# Designing a nanobody against EngB

The target is the probable GTP-binding protein EngB from Bacillota.

Target sequence: MWLKNVKYLLSAPSKTFWPKDEKKEICIVGRSNVGKSTLINKMTNNKNMAKVSKTPGLTKYLNFFDIDKTYRLVDTPGYGYAKTSKNGNDAFAQMMHEYLYERKNLIAIVLIIDAKVGFTNNDILLLDMVQNANHKTLLITSKTDQLNQKMKHQLKKQVQECNEHYGFMDVIYYSKFDDSYQKVTSAILSIFENESVVQ

Starting nanobody, numbered sequentially along the chain: EVQLVESGGGLVQAGESLRLSCAASGSISNFLQFGWYRQPPGKQREGVAAISNGDVTAYAESVKGRFAISKANAKNTVYLQMNSLRPEDTAVYYCKVILLSGFYWGQGTQVTVSS

Co-folded model of the target and the binder:
Amino acid sequence: MWLKNVKYLLSAPSKTFWPKDEKKEICIVGRSNVGKSTLINKMTNNKNMAKVSKTPGLTKYLNFFDIDKTYRLVDTPGYGYAKTSKNGNDAFAQMMHEYLYERKNLIAIVLIIDAKVGFTNNDILLLDMVQNANHKTLLITSKTDQLNQKMKHQLKKQVQECNEHYGFMDVIYYSKFDDSYQKVTSAILSIFENESVVQ
Amino acid sequence: EVQLVESGGGLVQAGESLRLSCAASGSISNFLQFGWYRQPPGKQREGVAAISNGDVTAYAESVKGRFAISKANAKNTVYLQMNSLRPEDTAVYYCKVILLSGFYWGQGTQVTVSS
């Protein structure tokens, strides 16, 4: 199963340009080059959605997409490991802080980490912000095909420790070389369907 | 490469209207979004209005209902109709286009609204 009828809506550098409807949305986050673009392409069969967040003019923008006119995905630029420059990290952090605390349409964060790297400091800072804003996270580990058995064990231990602290909605181990993206798609649809019943 | 040229700024009285134009030269066939931004005196640049390639629009709350963004694809031009202008709308207004390959800013046009 994959998400259908993806349409780019617009890009917003702040709440000024956020869509003003009540559609429920999920926001996809991750470090640059974590495999977010590939996963989005596989889930949506839409290469334009993934390209928008890599667009040089959108490095400080949230990118809003409608799915099937019913749901919304929000894609972010990859956060980097820029030097300790305040401008780069501050801009992303300010955008995410505003979004997490003020966006009522947001129902979950989807965090993608590279399986060989595990959680970076920036991932942990983001998870802390998400937790403090009372949002829940779906965790995806990308590039799991690159792990030997020892690395898989260490990754699962690290994920369990973080899960005890953050309480992830689910953890999905994903590789671009199989159909595990379908588990991600199913989890996202399940999140939307649970919120539709309650709210 | 793309150049954006804004026009239509000037000095007006409160309550009057202005229409800004932003003409794009060069290839913009794959644009994602045009936006109008403004920089009031002594303040940072802020978003005013945006229009996507699918005609989705967004507005700052301070201008909603007074300003309207539109585009004429055949002319590669984006407009900002500014009605019921207030002294607080005084700023340099900038046009921005975002393409998949990059982005461009105009050089700005001054709008001054006197009471």
């Amino acid at each position: 199963m994959w998400l259908k009828n993806v349409k780019y809506l617009l890009s917003a550098p702040s709440k000024t340009f956020w869509p003003k409807d009540e559609k429920k949305e999920i926001c996809i986050v991750g470090r640059s080059n974590v495999g977010k673009s590939t996963l989005i392409n596989k889930m949506t069969n839409n290469k334009n959605m993934a390209k928008v967040s890599k667009t040089p003019g959108l490095t400080k923008y949230l990118n809003f997409f409608d799915i099937d006119k019913t749901y919304r995905l929000v894609d972010t630029p990859g956060y980097g490991y820029a030097k300790t420059s305040k401008n780069g990290n501050d801009a992303f952090a300010q955008m995410m802080h505003e979004y997490l605390y003020e966006r009522k349409n947001l129902i979950a964060i989807v965090l993608i980490i590279d399986a060989k790297v595990g959680f970076t400091n920036n991932d942990i800072l983001l998870l802390d912000m998400v937790q403090n804003a009372n949002h829940k996270t779906l965790l995806i580990t990308s590039k799991t095909d690159q792990l030997n058995q020892k690395m898989k064990h260490q990754l699962k231990k690290q994920v369990q420790e973080c899960n005890e602290h953050y309480g992830f909605m689910d953890v999905i181990y994903y590789s671009k070389f199989d159909d595990s993206y379908q588990k991600v798609t199913s989890a996202i649809l399940s999140i939307f369907e649970n919120e539709s019943v309650v709210q | 490469e793309v150049q954006l040229v804004e026009s239509g700024g000037g000095l007006v009285q409160a309550g009057e209207s202005l229409r800004l134009s932003c003409a794009a030269s060069g290839s913009i066939s794959n644009f994602l979004q045009f936006g109008w931004y403004r920089q009031p005196p002594g303040k940072q640049r802020e978003g005013v209005a945006a229009i996507s390639n699918g005609d989705v629009t967004a507005y700052a709350e301070s201008v909603k209902g007074r300003f309207a963004i539109s585009k004429a694809n055949a002319k590669n031009t984006v407009y900002l109709q500014m009605n019921s202008l207030r002294p607080e709308d005084t700023a340099v207004y900038y046009c921005k286009v975002i393409l998949l390959s990059g982005f461009y800013w105009g050089q700005g046009t001054q709008v001054t609204v006197s009471s």

All structures and outcomes here are computed by a structure prediction model rather than measured, and real binding may differ.

## CDR3 and the target loop around Pro56

Gly54Gln/Phe103Val is predicted to strengthen binding and becomes the parent. In CDR3, Phe103 lay against target Pro56 and Gly57. Val103 reaches Gly57 and Leu58 and forms a backbone-to-backbone hydrogen bond with Pro56, perhaps because a smaller side chain lets the main chains approach. Gln54 in CDR2 only grazes target Lys7 and Tyr8, while binder Tyr37 and Ile98 lose contact with target Tyr61. Neither mutation can be credited alone.

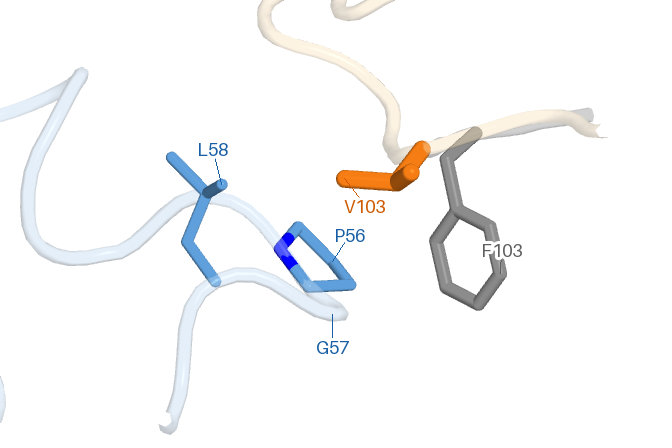
Phe103Val beside target Pro56, Gly57 and Leu58, with the old side chain gray, the new one orange and target residues blue. The close-ups each come from a single predicted structure, whose polar contacts are dashed; the discussion ignores those that don't recur across predictions.

## CDR1 and CDR2 along the target's first strand

Leu32Val/Ala50Met ranks far lower. Leu32 in CDR1 spans target Tyr8 and Val52, but the shorter valine reaches only Tyr8. Met50 in CDR2 keeps alanine's contact with target Phe17 and adds Leu10. Binder Leu100 also loses target Val52, and Val103 loses target Leu58, so weaker hydrophobic packing may be the cost.

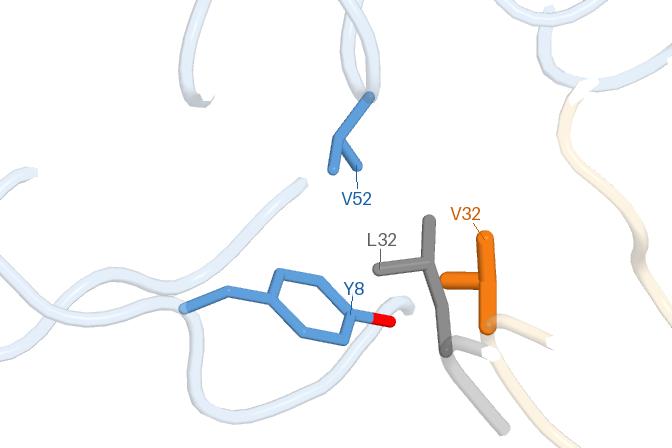
Leu32Val with target Tyr8 and Val52.

With Ser52Asp/Gly102Asn, predicted binding is much weaker. Binder Ser52 in CDR2 hydrogen-bonded to the backbone of target Leu9, and Gly102 in CDR3 brushed target Thr55 and Pro56. The variant cannot be placed reliably, so its contacts are unknown. A charge beside the strand may be costly, as may replacing a flexible glycine.

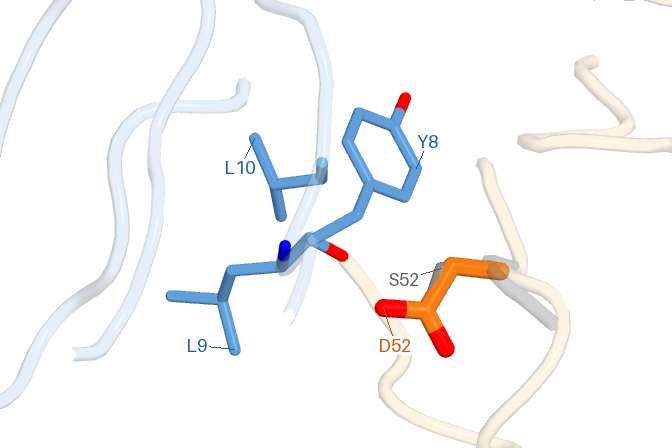
Ser52Asp, laid onto the parent's pose, near target Tyr8, Leu9 and Leu10.

Leu32Trp/Ser101Asn ranks far below the parent. Tryptophan keeps target Tyr8 and Val52 and adds Asn48, Lys51 and Leu58, while Asn101 in CDR3 gives up serine's light touch on target Pro56. Binder Leu100 and Val103 again lose target Val52 and Leu58, respectively. The large ring may gain its contacts at CDR3's expense.

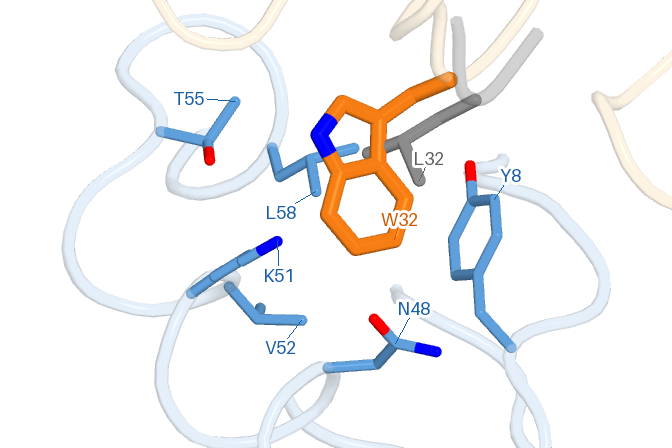
Leu32Trp among target Tyr8, Asn48, Lys51, Val52 and Leu58.

Ser52Gly/Ala58Gly is predicted to weaken binding. Both CDR2 positions are left with glancing contacts: Gly52 lacks the hydrogen bond to target Leu9, and Gly58 lacks the methyl group that rested on target Phe17. Binder Val56 shifts from target Leu9 to Leu10. This pair cannot show which loss matters.

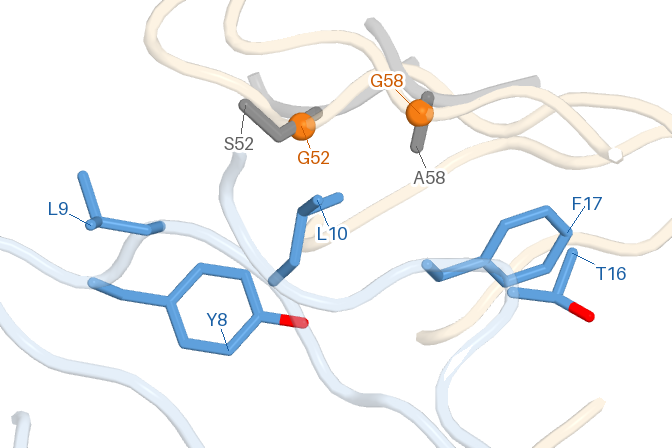
Ser52Gly/Ala58Gly near target Leu9, Leu10 and Phe17.

Leu32Val/Ser52Thr ranks much lower, and no dependable pose emerges. It shortens the side chain that bridged target Tyr8 and Val52 and adds a methyl group beside target Leu9. Threonine keeps a hydroxyl, but its branching may crowd the strand. Leu32Val has already appeared in a poor variant and could equally be responsible.

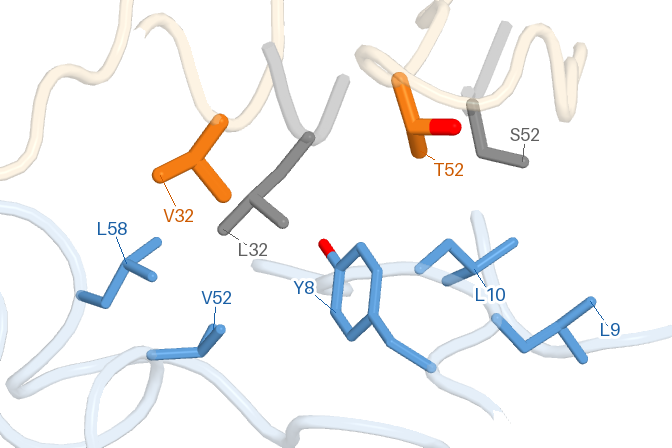
Leu32Val/Ser52Thr with target Tyr8, Leu9, Leu10 and Val52.

## CDR2 and the target loop around Phe17

Ala58Val/Tyr59Trp ranks higher and is carried forward. Val58 retains the contact with target Phe17 and extends to Lys20. Where Tyr59 only skimmed target Thr16, Trp59 lies against Lys20 and hydrogen-bonds to it through the binder backbone. Lysine's long aliphatic stem suits nonpolar neighbors, which plausibly explains the pair's gain.

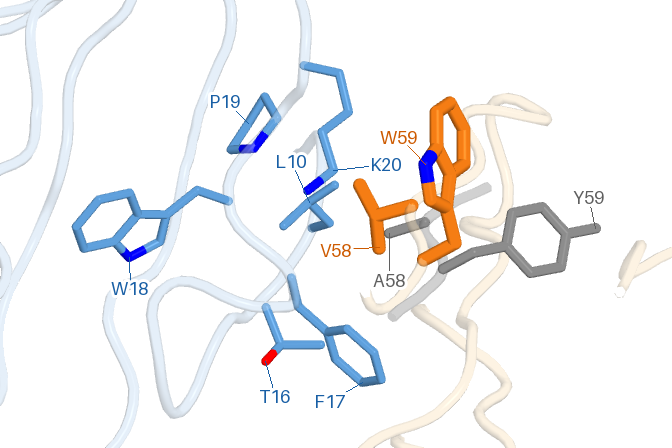
Ala58Val/Tyr59Trp beside target Thr16, Phe17 and Lys20.

## The CDR3 tip and the strand-facing loops

Leu99Tyr/Gly102Ile is predicted to weaken binding sharply. Tyr99 loses leucine's slight contact with target Thr55, and Ile102 brushes Thr55 but no longer Pro56. Binder Ser101 settles on Thr55, but Leu100 loses target Lys51 and Val52, and Gln33 loses target Leu10. Added bulk may reshape CDR3 and displace its useful leucine.

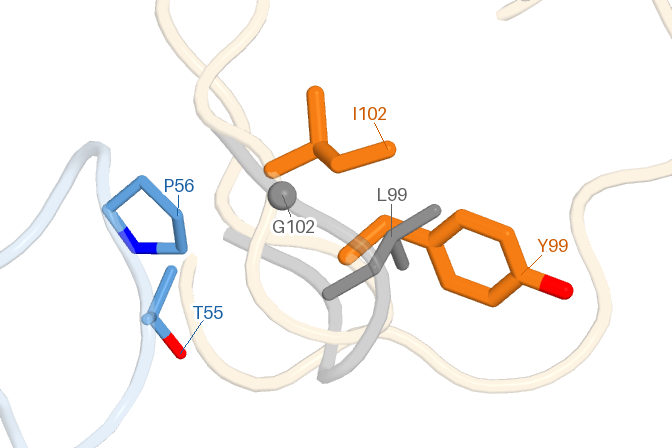
Leu99Tyr/Gly102Ile near target Thr55 and Pro56.

Gln33Thr/Ser101Asp falls far down the ranking. Gln33 in CDR1 hydrogen-bonds to target Tyr8 and the Ser11 backbone while lying across Leu10 and Ser11. Threonine, probably too short for all this, keeps only the Tyr8 bond. Asp101 grazes target Pro56 as serine did. Binder Leu100 gains a backbone hydrogen bond to target Thr55, but Val103 loses target Leu58.

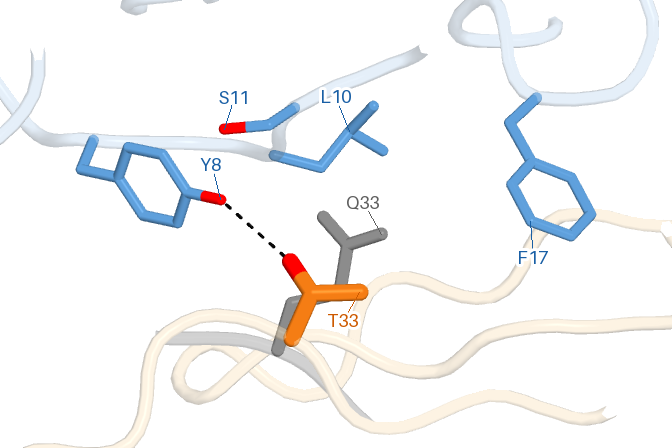
Gln33Thr with target Tyr8, Leu10 and Ser11.

Asn53Pro, in CDR2, ranks lower. Asparagine's faint contact with target Tyr8 disappears, as does the hydrogen bond from neighboring binder Ser52 to target Leu9. Proline restricts the backbone and may shift this serine-containing turn.

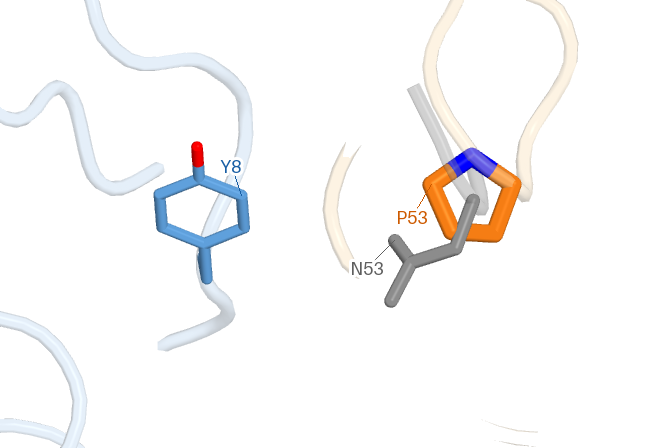
Asn53Pro near target Tyr8.

For Ser101Phe, the prediction is much weaker binding. Serine barely met target Pro56, and the ring only skims Thr55 and Pro56, while binder Leu100 gains a backbone hydrogen bond to Thr55. These contacts do not explain the drop, though the single mutation shows that position 101 is sensitive.

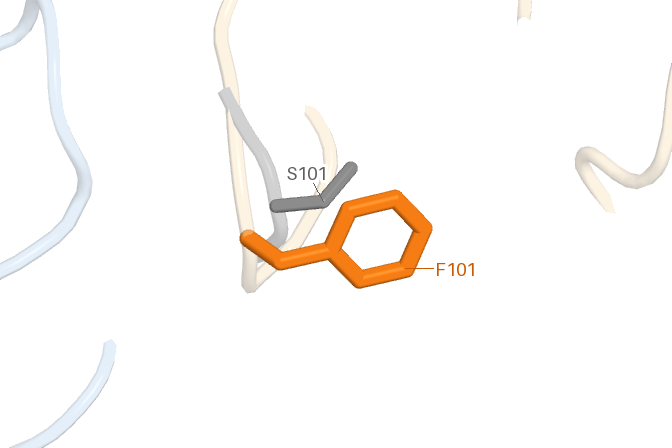
Ser101Phe, with no target residue close enough to be drawn.

Asn53Val/Gly102Trp ranks below the parent. Val53 touches target Tyr8 as lightly as asparagine did. Trp102 turns glycine's glancing contact with target Pro56 into real packing, and binder Leu100 gains the backbone bond to target Thr55. The contacts look better, so the cost may lie in loop conformation.

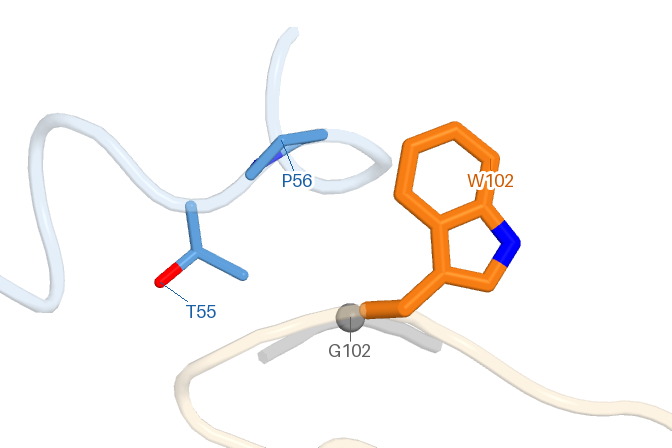
Gly102Trp beside target Thr55 and Pro56.

Ser52Gly alone is predicted to strengthen binding, and this variant becomes the parent. The hydrogen bond to target Leu9 goes, leaving light contact with Leu9 and Leu10, and binder Val56 also loses Leu9. Lost contacts cannot explain a gain, but glycine may relieve crowding or strain. The earlier Ser52Gly/Ala58Gly result could therefore reflect Ala58Gly, although the parent has since changed.

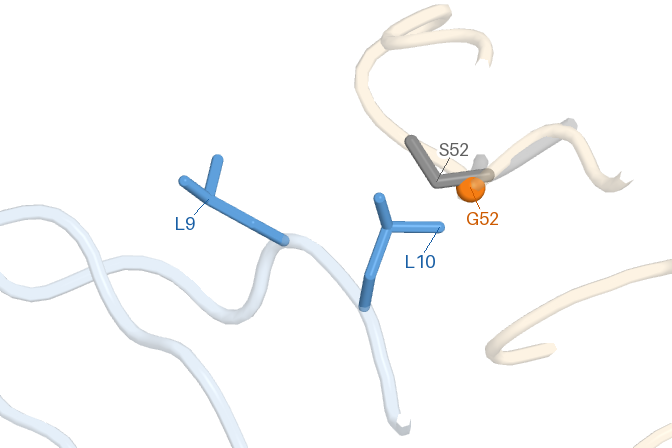
Ser52Gly near target Leu9 and Leu10.

Gln33Gly/Ile98Gln ranks far lower and yields no trustworthy pose. It removes the side chain that engaged target Tyr8, Leu10 and Ser11, and puts a polar amide in CDR3 where isoleucine met target Leu58. Either change could undermine the interface.

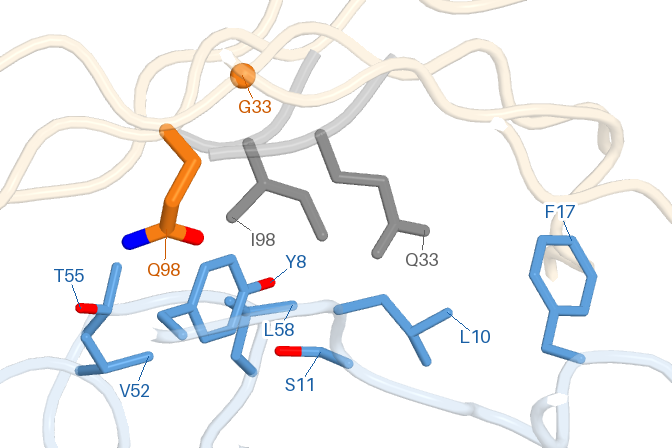
Gln33Gly/Ile98Gln with target Tyr8, Leu10, Ser11 and Leu58.

Asn53Pro, now next to binder Gly52, leaves the ranking about unchanged. Proline rests on target Tyr8, where asparagine only brushed Tyr8 and Leu9, and binder Leu32 gains target Thr55. In exchange, binder Lys96, Leu100 and Val103 lose target Tyr61, Val52 and Leu58, respectively. Proline may be better tolerated with a flexible neighbor, but it is not carried forward.

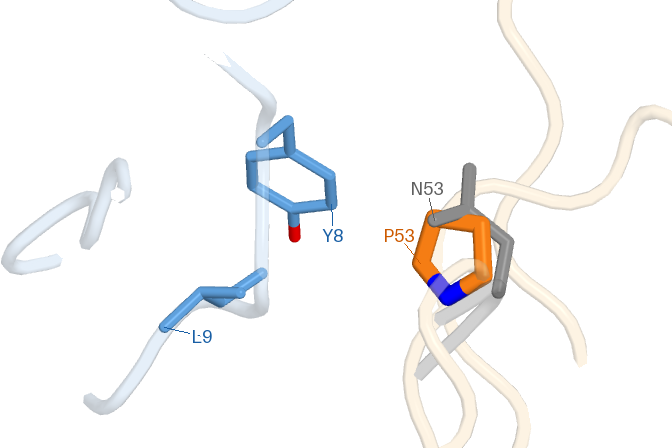
Asn53Pro beside target Tyr8 and Leu9.

## The whole interface

The best design carries Ser52Gly/Gly54Gln/Ala58Val/Tyr59Trp/Phe103Val. It ranks far above the start, with a confidently predicted interface.

Final sequence: EVQLVESGGGLVQAGESLRLSCAASGSISNFLQFGWYRQPPGKQREGVAAIGNQDVTVWAESVKGRFAISKANAKNTVYLQMNSLRPEDTAVYYCKVILLSGVYWGQGTQVTVSS

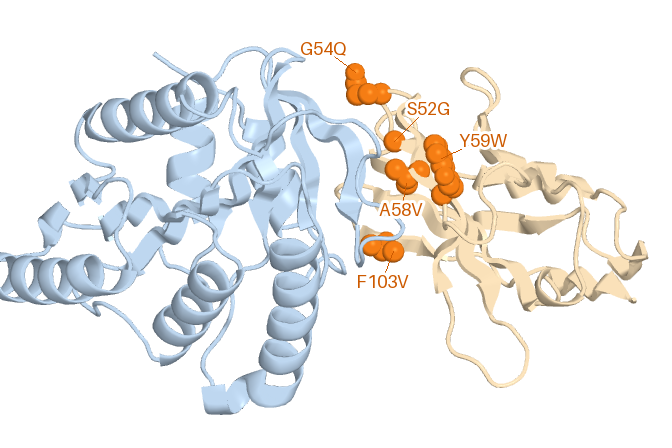
The final complex, with the target pale blue, the binder pale orange and side chains that differ from the start as orange spheres.

The predictions favor a largely nonpolar interface with a few well-placed hydrogen bonds. In CDR1, a medium-sized hydrophobic Leu32 bridges target Tyr8 and Val52, and the long, polar Gln33 bonds to target Tyr8 and the Ser11 backbone. Binder Tyr37, Ala50 and Val58 cover target Phe17, while Val58 and the aromatic Trp59 meet target Lys20. Beside the target's first strand, glycine is preferred at binder position 52.

In CDR3, Lys96 hydrogen-bonds to target Tyr61, and aliphatic side chains do the packing: Ile98 on target Leu58, Leu100 on Lys51 and Val52, and Val103 on Gly57 and Leu58.

The predictions argue against resizing binder Leu32, shortening Gln33, placing charge or branching at position 52, or enlarging Ser101 and Gly102. Most of that evidence comes from paired mutations, and of these changes only Ser101Phe is tested alone. Extra contacts tend not to pay when CDR3 loses its existing packing.